# Mutating a minibinder against a YtkA-like protein

The target was a YtkA-like domain-containing protein from a Gammaproteobacteria bacterium.

Target sequence, possibly one domain of the protein: MYNLQSASPRQFIRVTCQLLLASWLVLAQFSGASGAAATPVLTGTTATGIRIEIYSDLDPLLINQIHTWYIRVLDANGAPLQAQMSISGGMPEHDHGMPTAPQITRQLDNGDYQLEGMRFHMPGLWQLLFELTINGAQETAVIDFRL

Starting binder sequence: DRLRRLMQRAYDAFLDEYRRTGSHDAQFEAFERFVRRDPDLDRLYQEHLRAAGGKPSKAFHDLFIYLEQ

Every structure and binding outcome here was a computed prediction, and none was checked by experiment.

## 1. H61M

The first mutant carried H61M, and its predicted binding was much weaker than that of the starting design. In helix 4 of the binder, His61 had rested against target His96 and hydrogen-bonded to both that residue and target His121. Methionine is a poor hydrogen-bonding partner, which may explain why this mutant could not be placed reliably on the target. The starting design remained the incumbent.

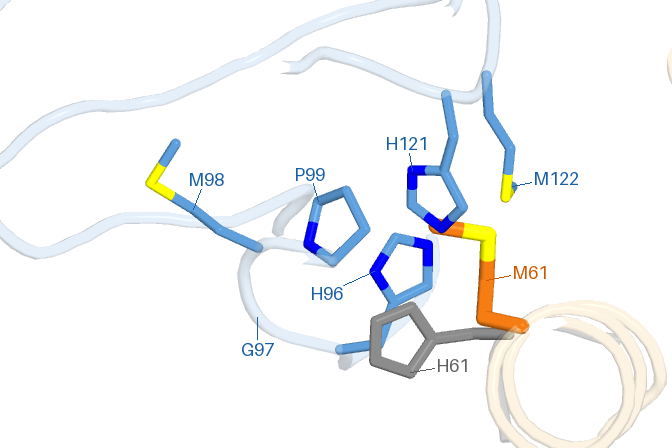
H61M overlaid on the earlier pose, with the old side chain in gray, the new one in orange and target residues, including His96 and His121, in blue. These views use one predicted model apiece and draw its polar contacts as dashes; the text follows the consensus of the predictions, so the two can differ.

## 2. Q27A

With Q27A, the modelled interaction got stronger. Gln27, in binder helix 2, had only grazed target Pro123, and the alanine made no lasting contact. The gains came in helix 1: Tyr11 settled against target His121, Leu15 reached Pro123, and Phe14 moved from target Met122 to Pro123. Trimming a marginal polar side chain may have let these hydrophobic neighbours seat better. This mutant became the incumbent.

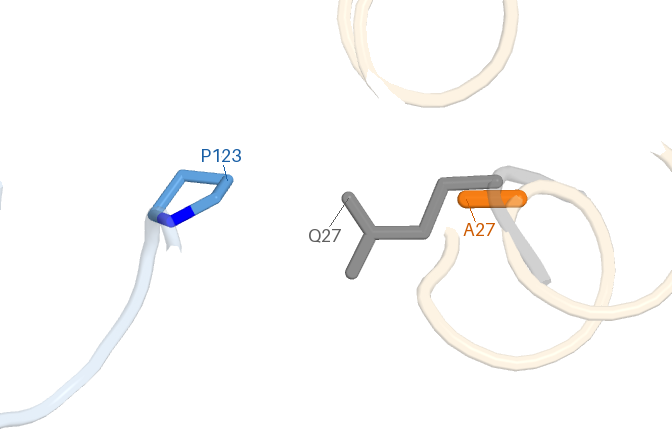
Q27A beside target Pro123.

## 3. H61M, F64Y and I65L

Combining H61M, F64Y and I65L in helix 4 weakened predicted binding. Binder Met61 gave up the histidine's hydrogen bonds and lay against target His96, Pro99 and His121. Binder Tyr64 hydrogen-bonded to target Asn64, whereas the phenylalanine had leaned on His121, and Leu65 touched target Pro99 as isoleucine had. Elsewhere, binder Tyr11 and Phe14 lost their recently gained packing. No single mutation could be blamed, and none was kept.

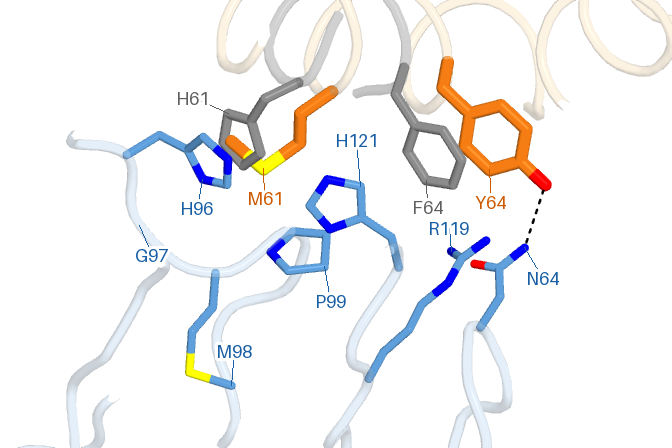
H61M and F64Y with target Asn64, His96, Pro99 and His121.

## 4. Y18W, K58Y and F64Y

The mutant bearing Y18W, K58Y and F64Y was predicted to bind far more weakly than the incumbent. Binder Tyr18, in helix 1, had lain against target Pro123, while in helix 4 Lys58 had brushed target His94 and Asp95 and Phe64 had met His121. Each replacement added bulk, so crowding was plausible, but there was no dependable model of the complex in which to check.

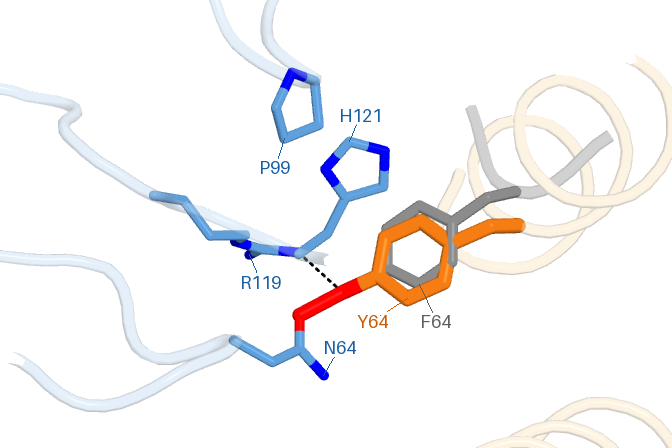
F64Y near target Asn64, Pro99, Arg119 and His121.

## 5. H61M and F64Y

Pairing H61M with F64Y also gave a weaker modelled interaction, so the setback in mutant 3 had not required I65L. Binder Met61 spread across target His96, Gly97, Pro99 and His121, and binder Tyr64 both touched and hydrogen-bonded to target Asn64. Binder Ser57 switched its hydrogen bond from the backbone of target His94 to His96. The new contacts apparently did not repay the loss of those made by His61, and the incumbent stayed.

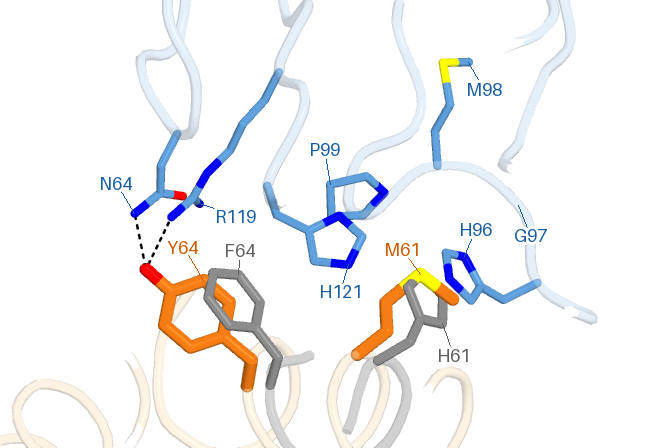
H61M and F64Y among target Asn64, His96, Gly97, Pro99 and His121.

## 6. K58M, F60K and I65F

Predicted binding was much weaker with K58M, F60K and I65F, and no credible bound arrangement emerged. Binder Lys58 had been peripheral, but Phe60 had covered target Met122 and Ile65 had sat against target Pro99. A charged lysine facing methionine could have been costly, as could a large ring beside the proline, though this mutant could not separate those effects.

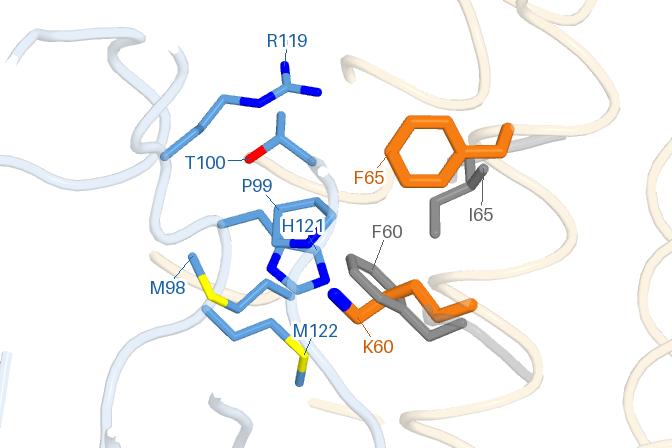
I65F and F60K superposed on the earlier pose, near target Pro99, His121 and Met122.

## 7. Y18S, F64Q and E68K

Y18S, F64Q and E68K together made the modelled interaction far weaker. They removed the binder's aromatic rings from target Pro123 and His121, and replaced Glu68, which had formed a salt bridge with target Arg119, with a positive residue. Lost packing or charge repulsion might each have left the binder without a well-defined position.

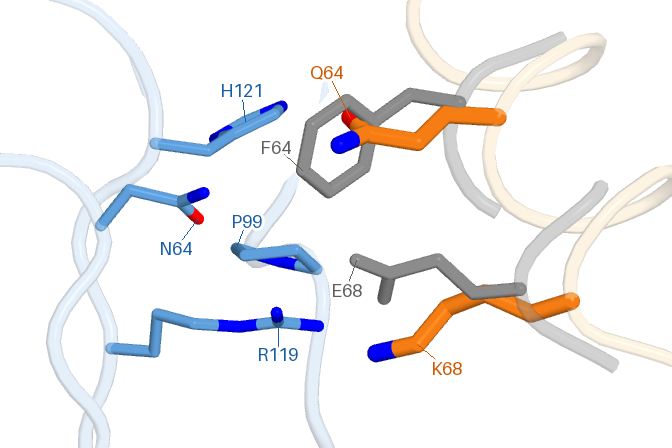
F64Q and E68K laid over the earlier pose, with target Asn64, Arg119 and His121.

## 8. Y18Q and K58L

The double mutant Y18Q and K58L had much weaker predicted binding, and its placement was uncertain. Since binder Lys58 had hardly engaged the target, suspicion fell more naturally on the loss of Tyr18. An aromatic face suits a proline ring such as target Pro123 better than a flexible amide does. Still, position 58 had also changed in mutants 4 and 6, so it could not be cleared.

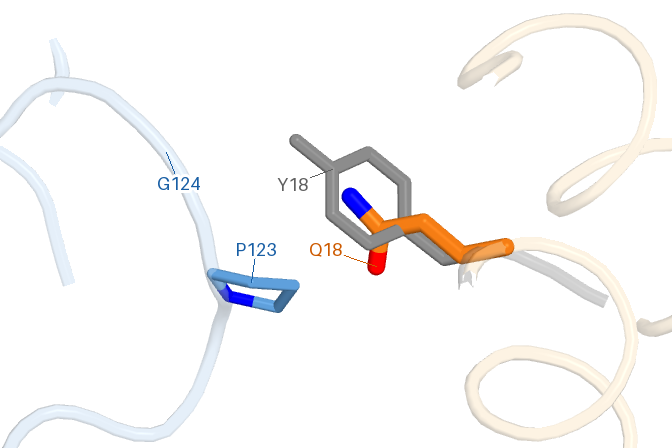
Y18Q superposed on the earlier pose, beside target Pro123 and Gly124.

## 9. F60L

F60L alone was enough to weaken predicted binding severely. Binder Phe60 had pressed against target Met122, and with leucine there the complex could no longer be modelled with confidence. Leucine is also hydrophobic, so the site probably needed the size or flat face of the ring, which associates well with methionine's sulfur.

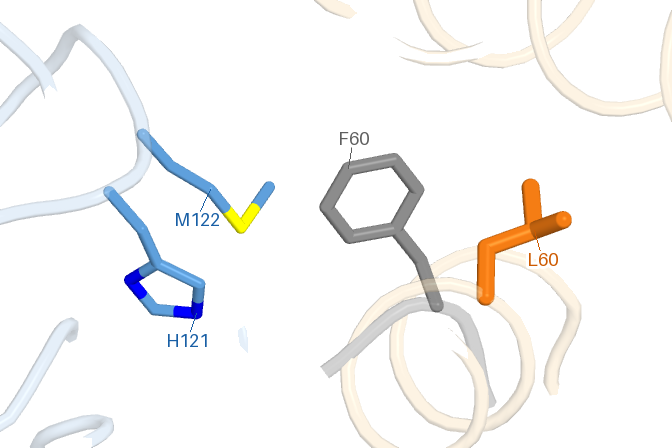
F60L overlaid on the earlier pose, next to target His121 and Met122.

## 10. H61M

When H61M was added alone to the incumbent carrying Q27A, the modelled interaction got weaker, though the drop was smaller than in mutant 1. Binder Met61 nestled against target His96, Pro99 and His121 without the histidine's hydrogen bonds. Binder Ser57 again traded the backbone of target His94 for His96, and binder His24 reached target Met122. Methionine evidently fitted the space, but in these surroundings it did not match histidine.

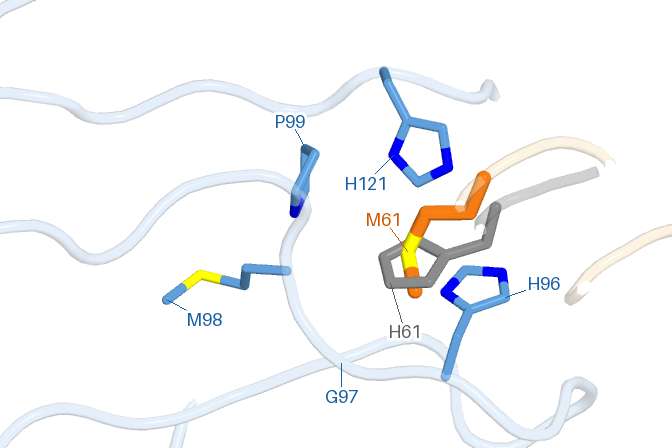
H61M with target His96, Pro99 and His121.

## 11. F64Y

On its own, F64Y led to far weaker predicted binding. Binder Phe64 had rested on target His121, and adding a hydroxyl left no trustworthy structure to inspect. This mutation could therefore have accounted for mutant 4 by itself. Its effect had been milder alongside Met61, suggesting that positions 61 and 64, a helical turn apart, influenced each other.

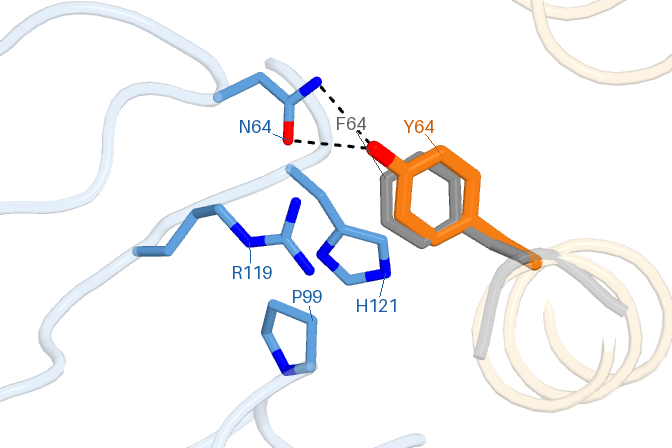
F64Y with target Asn64, Arg119 and His121.

## 12. L15I, K55S and E68L

Predicted binding was stronger with L15I, K55S and E68L. In binder helix 1, Ile15 kept the contact with target Pro123 but let go of Ile63. In the loop before helix 4, Ser55 replaced a salt bridge to target Asp95 with a hydrogen bond. Leu68 gave up the salt bridge to target Arg119 and only skimmed that residue.

Meanwhile, binder Phe64 and the terminal Gln69 gained contact with target Pro99, and Gln69 also hydrogen-bonded to its backbone. A better-seated binder C-terminus may have outweighed the lost charge pairs. All three mutations passed into the new incumbent.

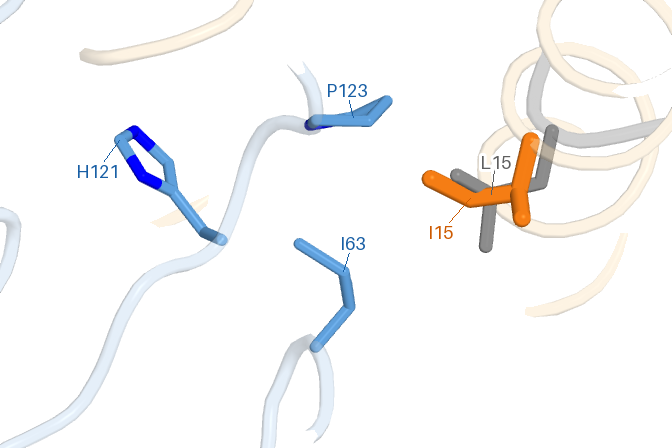
L15I near target Ile63, His121 and Pro123.

## 13. L68E

Reversing one of those mutations with L68E made the modelled interaction much weaker. Binder Glu68 regained its salt bridge with target Arg119, but Gln69 lost its hydrogen bond to that arginine and its hold on target Pro99. Leu68 thus mattered despite making little contact itself, perhaps because glutamate competed with Gln69 for the arginine. An exposed salt bridge can be worth less than the contacts it displaces. Leucine was retained.

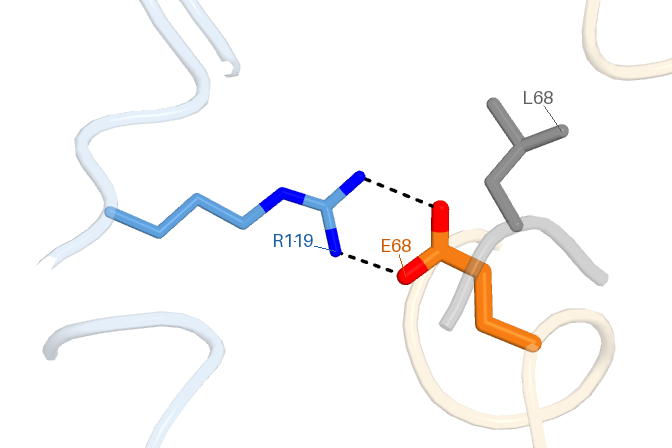
L68E facing target Arg119.

## 14. H61M and F64Y

H61M and F64Y were combined again, now alongside the mutations from mutant 12, and predicted binding was much stronger. Binder His61 had touched target His96 and hydrogen-bonded to His121. Met61 instead lay along His96, Gly97, Met98 and Pro99 while still reaching His121, a good use of a long, flexible side chain. Binder Tyr64 left Pro99, stayed against target Asn64, Arg119 and His121, and added a hydrogen bond to Asn64.

Binder Tyr11 also hydrogen-bonded to target Asn64, and His24 and Phe60 gained packing, although Ser55 lost its bond to target Asp95 and Tyr11 and Phe14 shed some packing. Since the same pair had been unfavorable in mutant 5, its benefit depended on the intervening mutations, possibly through the reseated C-terminus. This mutant became the incumbent.

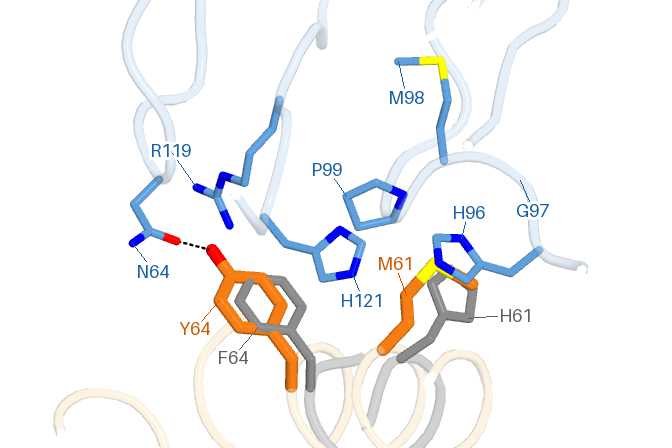
H61M and F64Y with target Asn64, His96 through Pro99, Arg119 and His121.

## 15. Y18E and R19W

Introducing Y18E and R19W into helix 1 sharply weakened the modelled interaction. Binder Tyr18 had covered target Pro123, while Arg19 had only just reached target Ile63. A carboxylate is a poor partner for proline, and tryptophan added bulk at the interface edge. Either could have caused the loss of a reliable binding geometry.

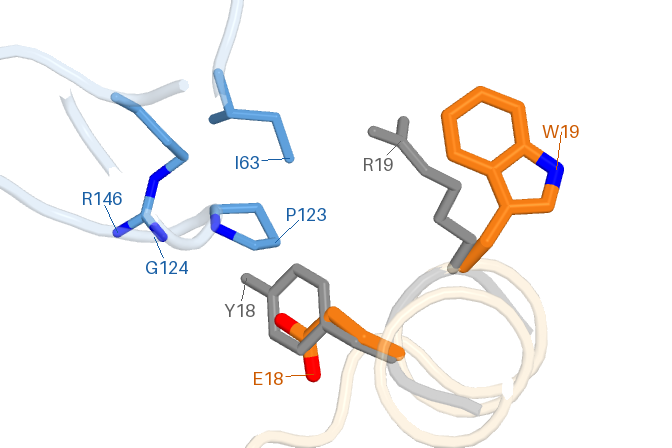
Y18E and R19W laid over the earlier pose, near target Ile63, Pro123 and Arg146.

## 16. I15Y, S57F and I65M

The mutant with I15Y, S57F and I65M was predicted to bind much more weakly, and no convincing complex was found. Binder Ile15 and Ile65 had met target Pro123 and Pro99, respectively. Ser57 had tucked against target His94 and hydrogen-bonded to His96. Phenylalanine could not make that bond and may have been too large, although the other two mutations might also have disturbed the fit.

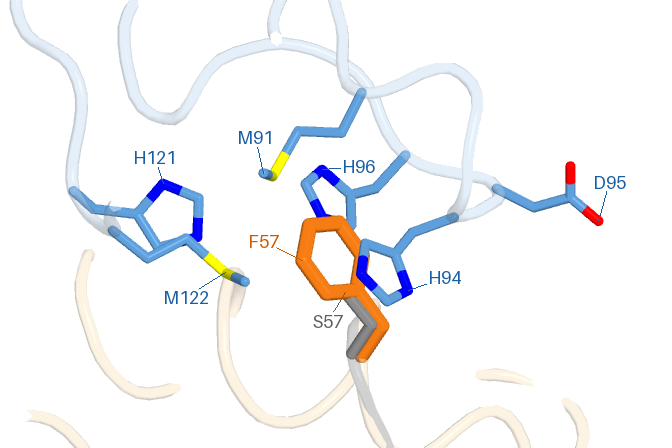
S57F overlaid on the earlier pose, among target His94, Asp95 and His96.

## 17. Y18F

Y18F left predicted binding essentially unchanged. Binder Phe18 lay against target Pro123 just as the tyrosine had, implying that the ring supplied the useful contact and the hydroxyl was dispensable. The incumbent kept Tyr18.

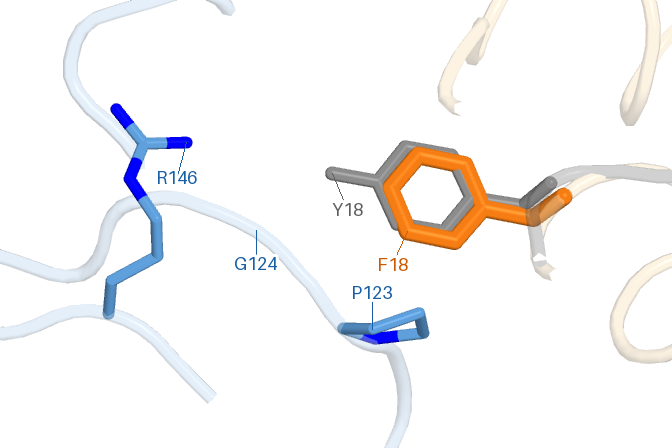
Y18F beside target Pro123, Gly124 and Arg146.

## 18. F14I and I65Q

With F14I and I65Q, the modelled interaction got far weaker. Binder Phe14 had contacted target Met122, and Ile65 had given target Pro99 a nonpolar partner. Shrinking the first and making the second polar plausibly loosened both patches, but the bound structure was too uncertain to show which mattered more.

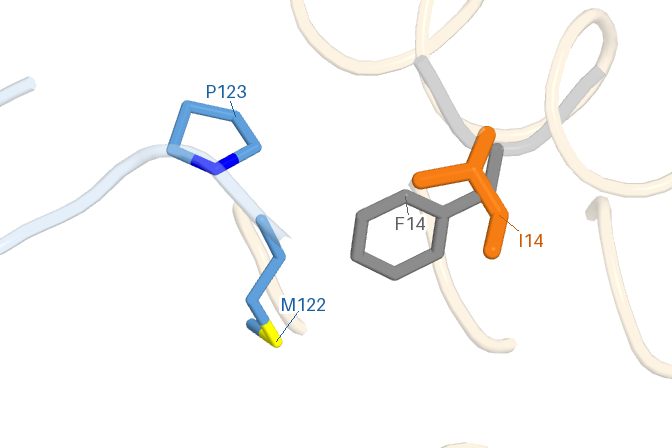
F14I superposed on the earlier pose, with target Met122 and Pro123.

## 19. Y18W, M61V and Y64D

Y18W, M61V and Y64D produced much weaker predicted binding, with no reliable placement of the binder. Valine was probably too short to follow target His96 through Pro99 as binder Met61 had. Aspartate removed the ring that had lain against target Asn64, Arg119 and His121, and tryptophan enlarged the one facing Pro123. Their separate costs remained unknown.

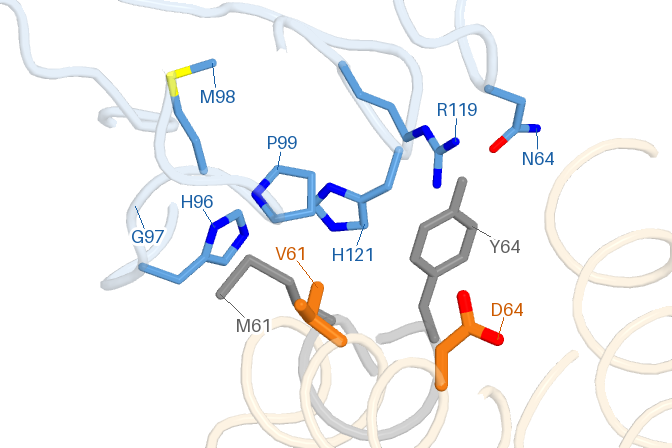
M61V and Y64D laid over the earlier pose, with target Asn64, His96, Pro99, Arg119 and His121.

## What the predictions favored

The best design overall was mutant 14, which carried L15I, Q27A, K55S, H61M, F64Y and E68L. Its interface was modelled with confidence, and its predicted binding was much stronger than that of the starting design.

Final binder sequence: DRLRRLMQRAYDAFIDEYRRTGSHDAAFEAFERFVRRDPDLDRLYQEHLRAAGGSPSKAFMDLYIYLLQ

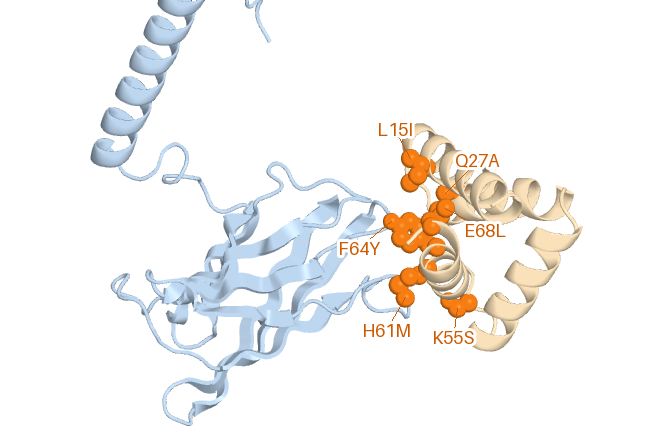
The whole final complex, with the target in pale blue, the binder in pale orange and side chains that differed from the start as orange spheres.

The predictions favored a binder that covered the target's loops with hydrophobic side chains and a few well-placed hydrogen bonds. Target Met122 was met by binder Phe14 and Phe60, and leucine could not substitute at 60. Target Pro123 was covered by Ile15 and an aromatic ring at 18, either tyrosine or phenylalanine, with a small alanine preferred to glutamine at nearby position 27.

Along the target loop from His94 to Pro99, the favored binder offered polar His24 and Ser57, flexible Met61 and nonpolar Ile65. Binder Tyr11 and Tyr64 both hydrogen-bonded to target Asn64 and also engaged His121. Leucine at 68 was favored over glutamate, apparently leaving Gln69 free to hold target Pro99 and Arg119.

The models argued against restoring the salt bridge at 68, shrinking the ring at 60, and combinations that put polar or charged residues in place of the hydrophobic contacts. Met61 and Tyr64 were favored only as a pair in a binder that already had Ile15, Ser55 and Leu68, so their predicted benefit should not be assumed in other surroundings.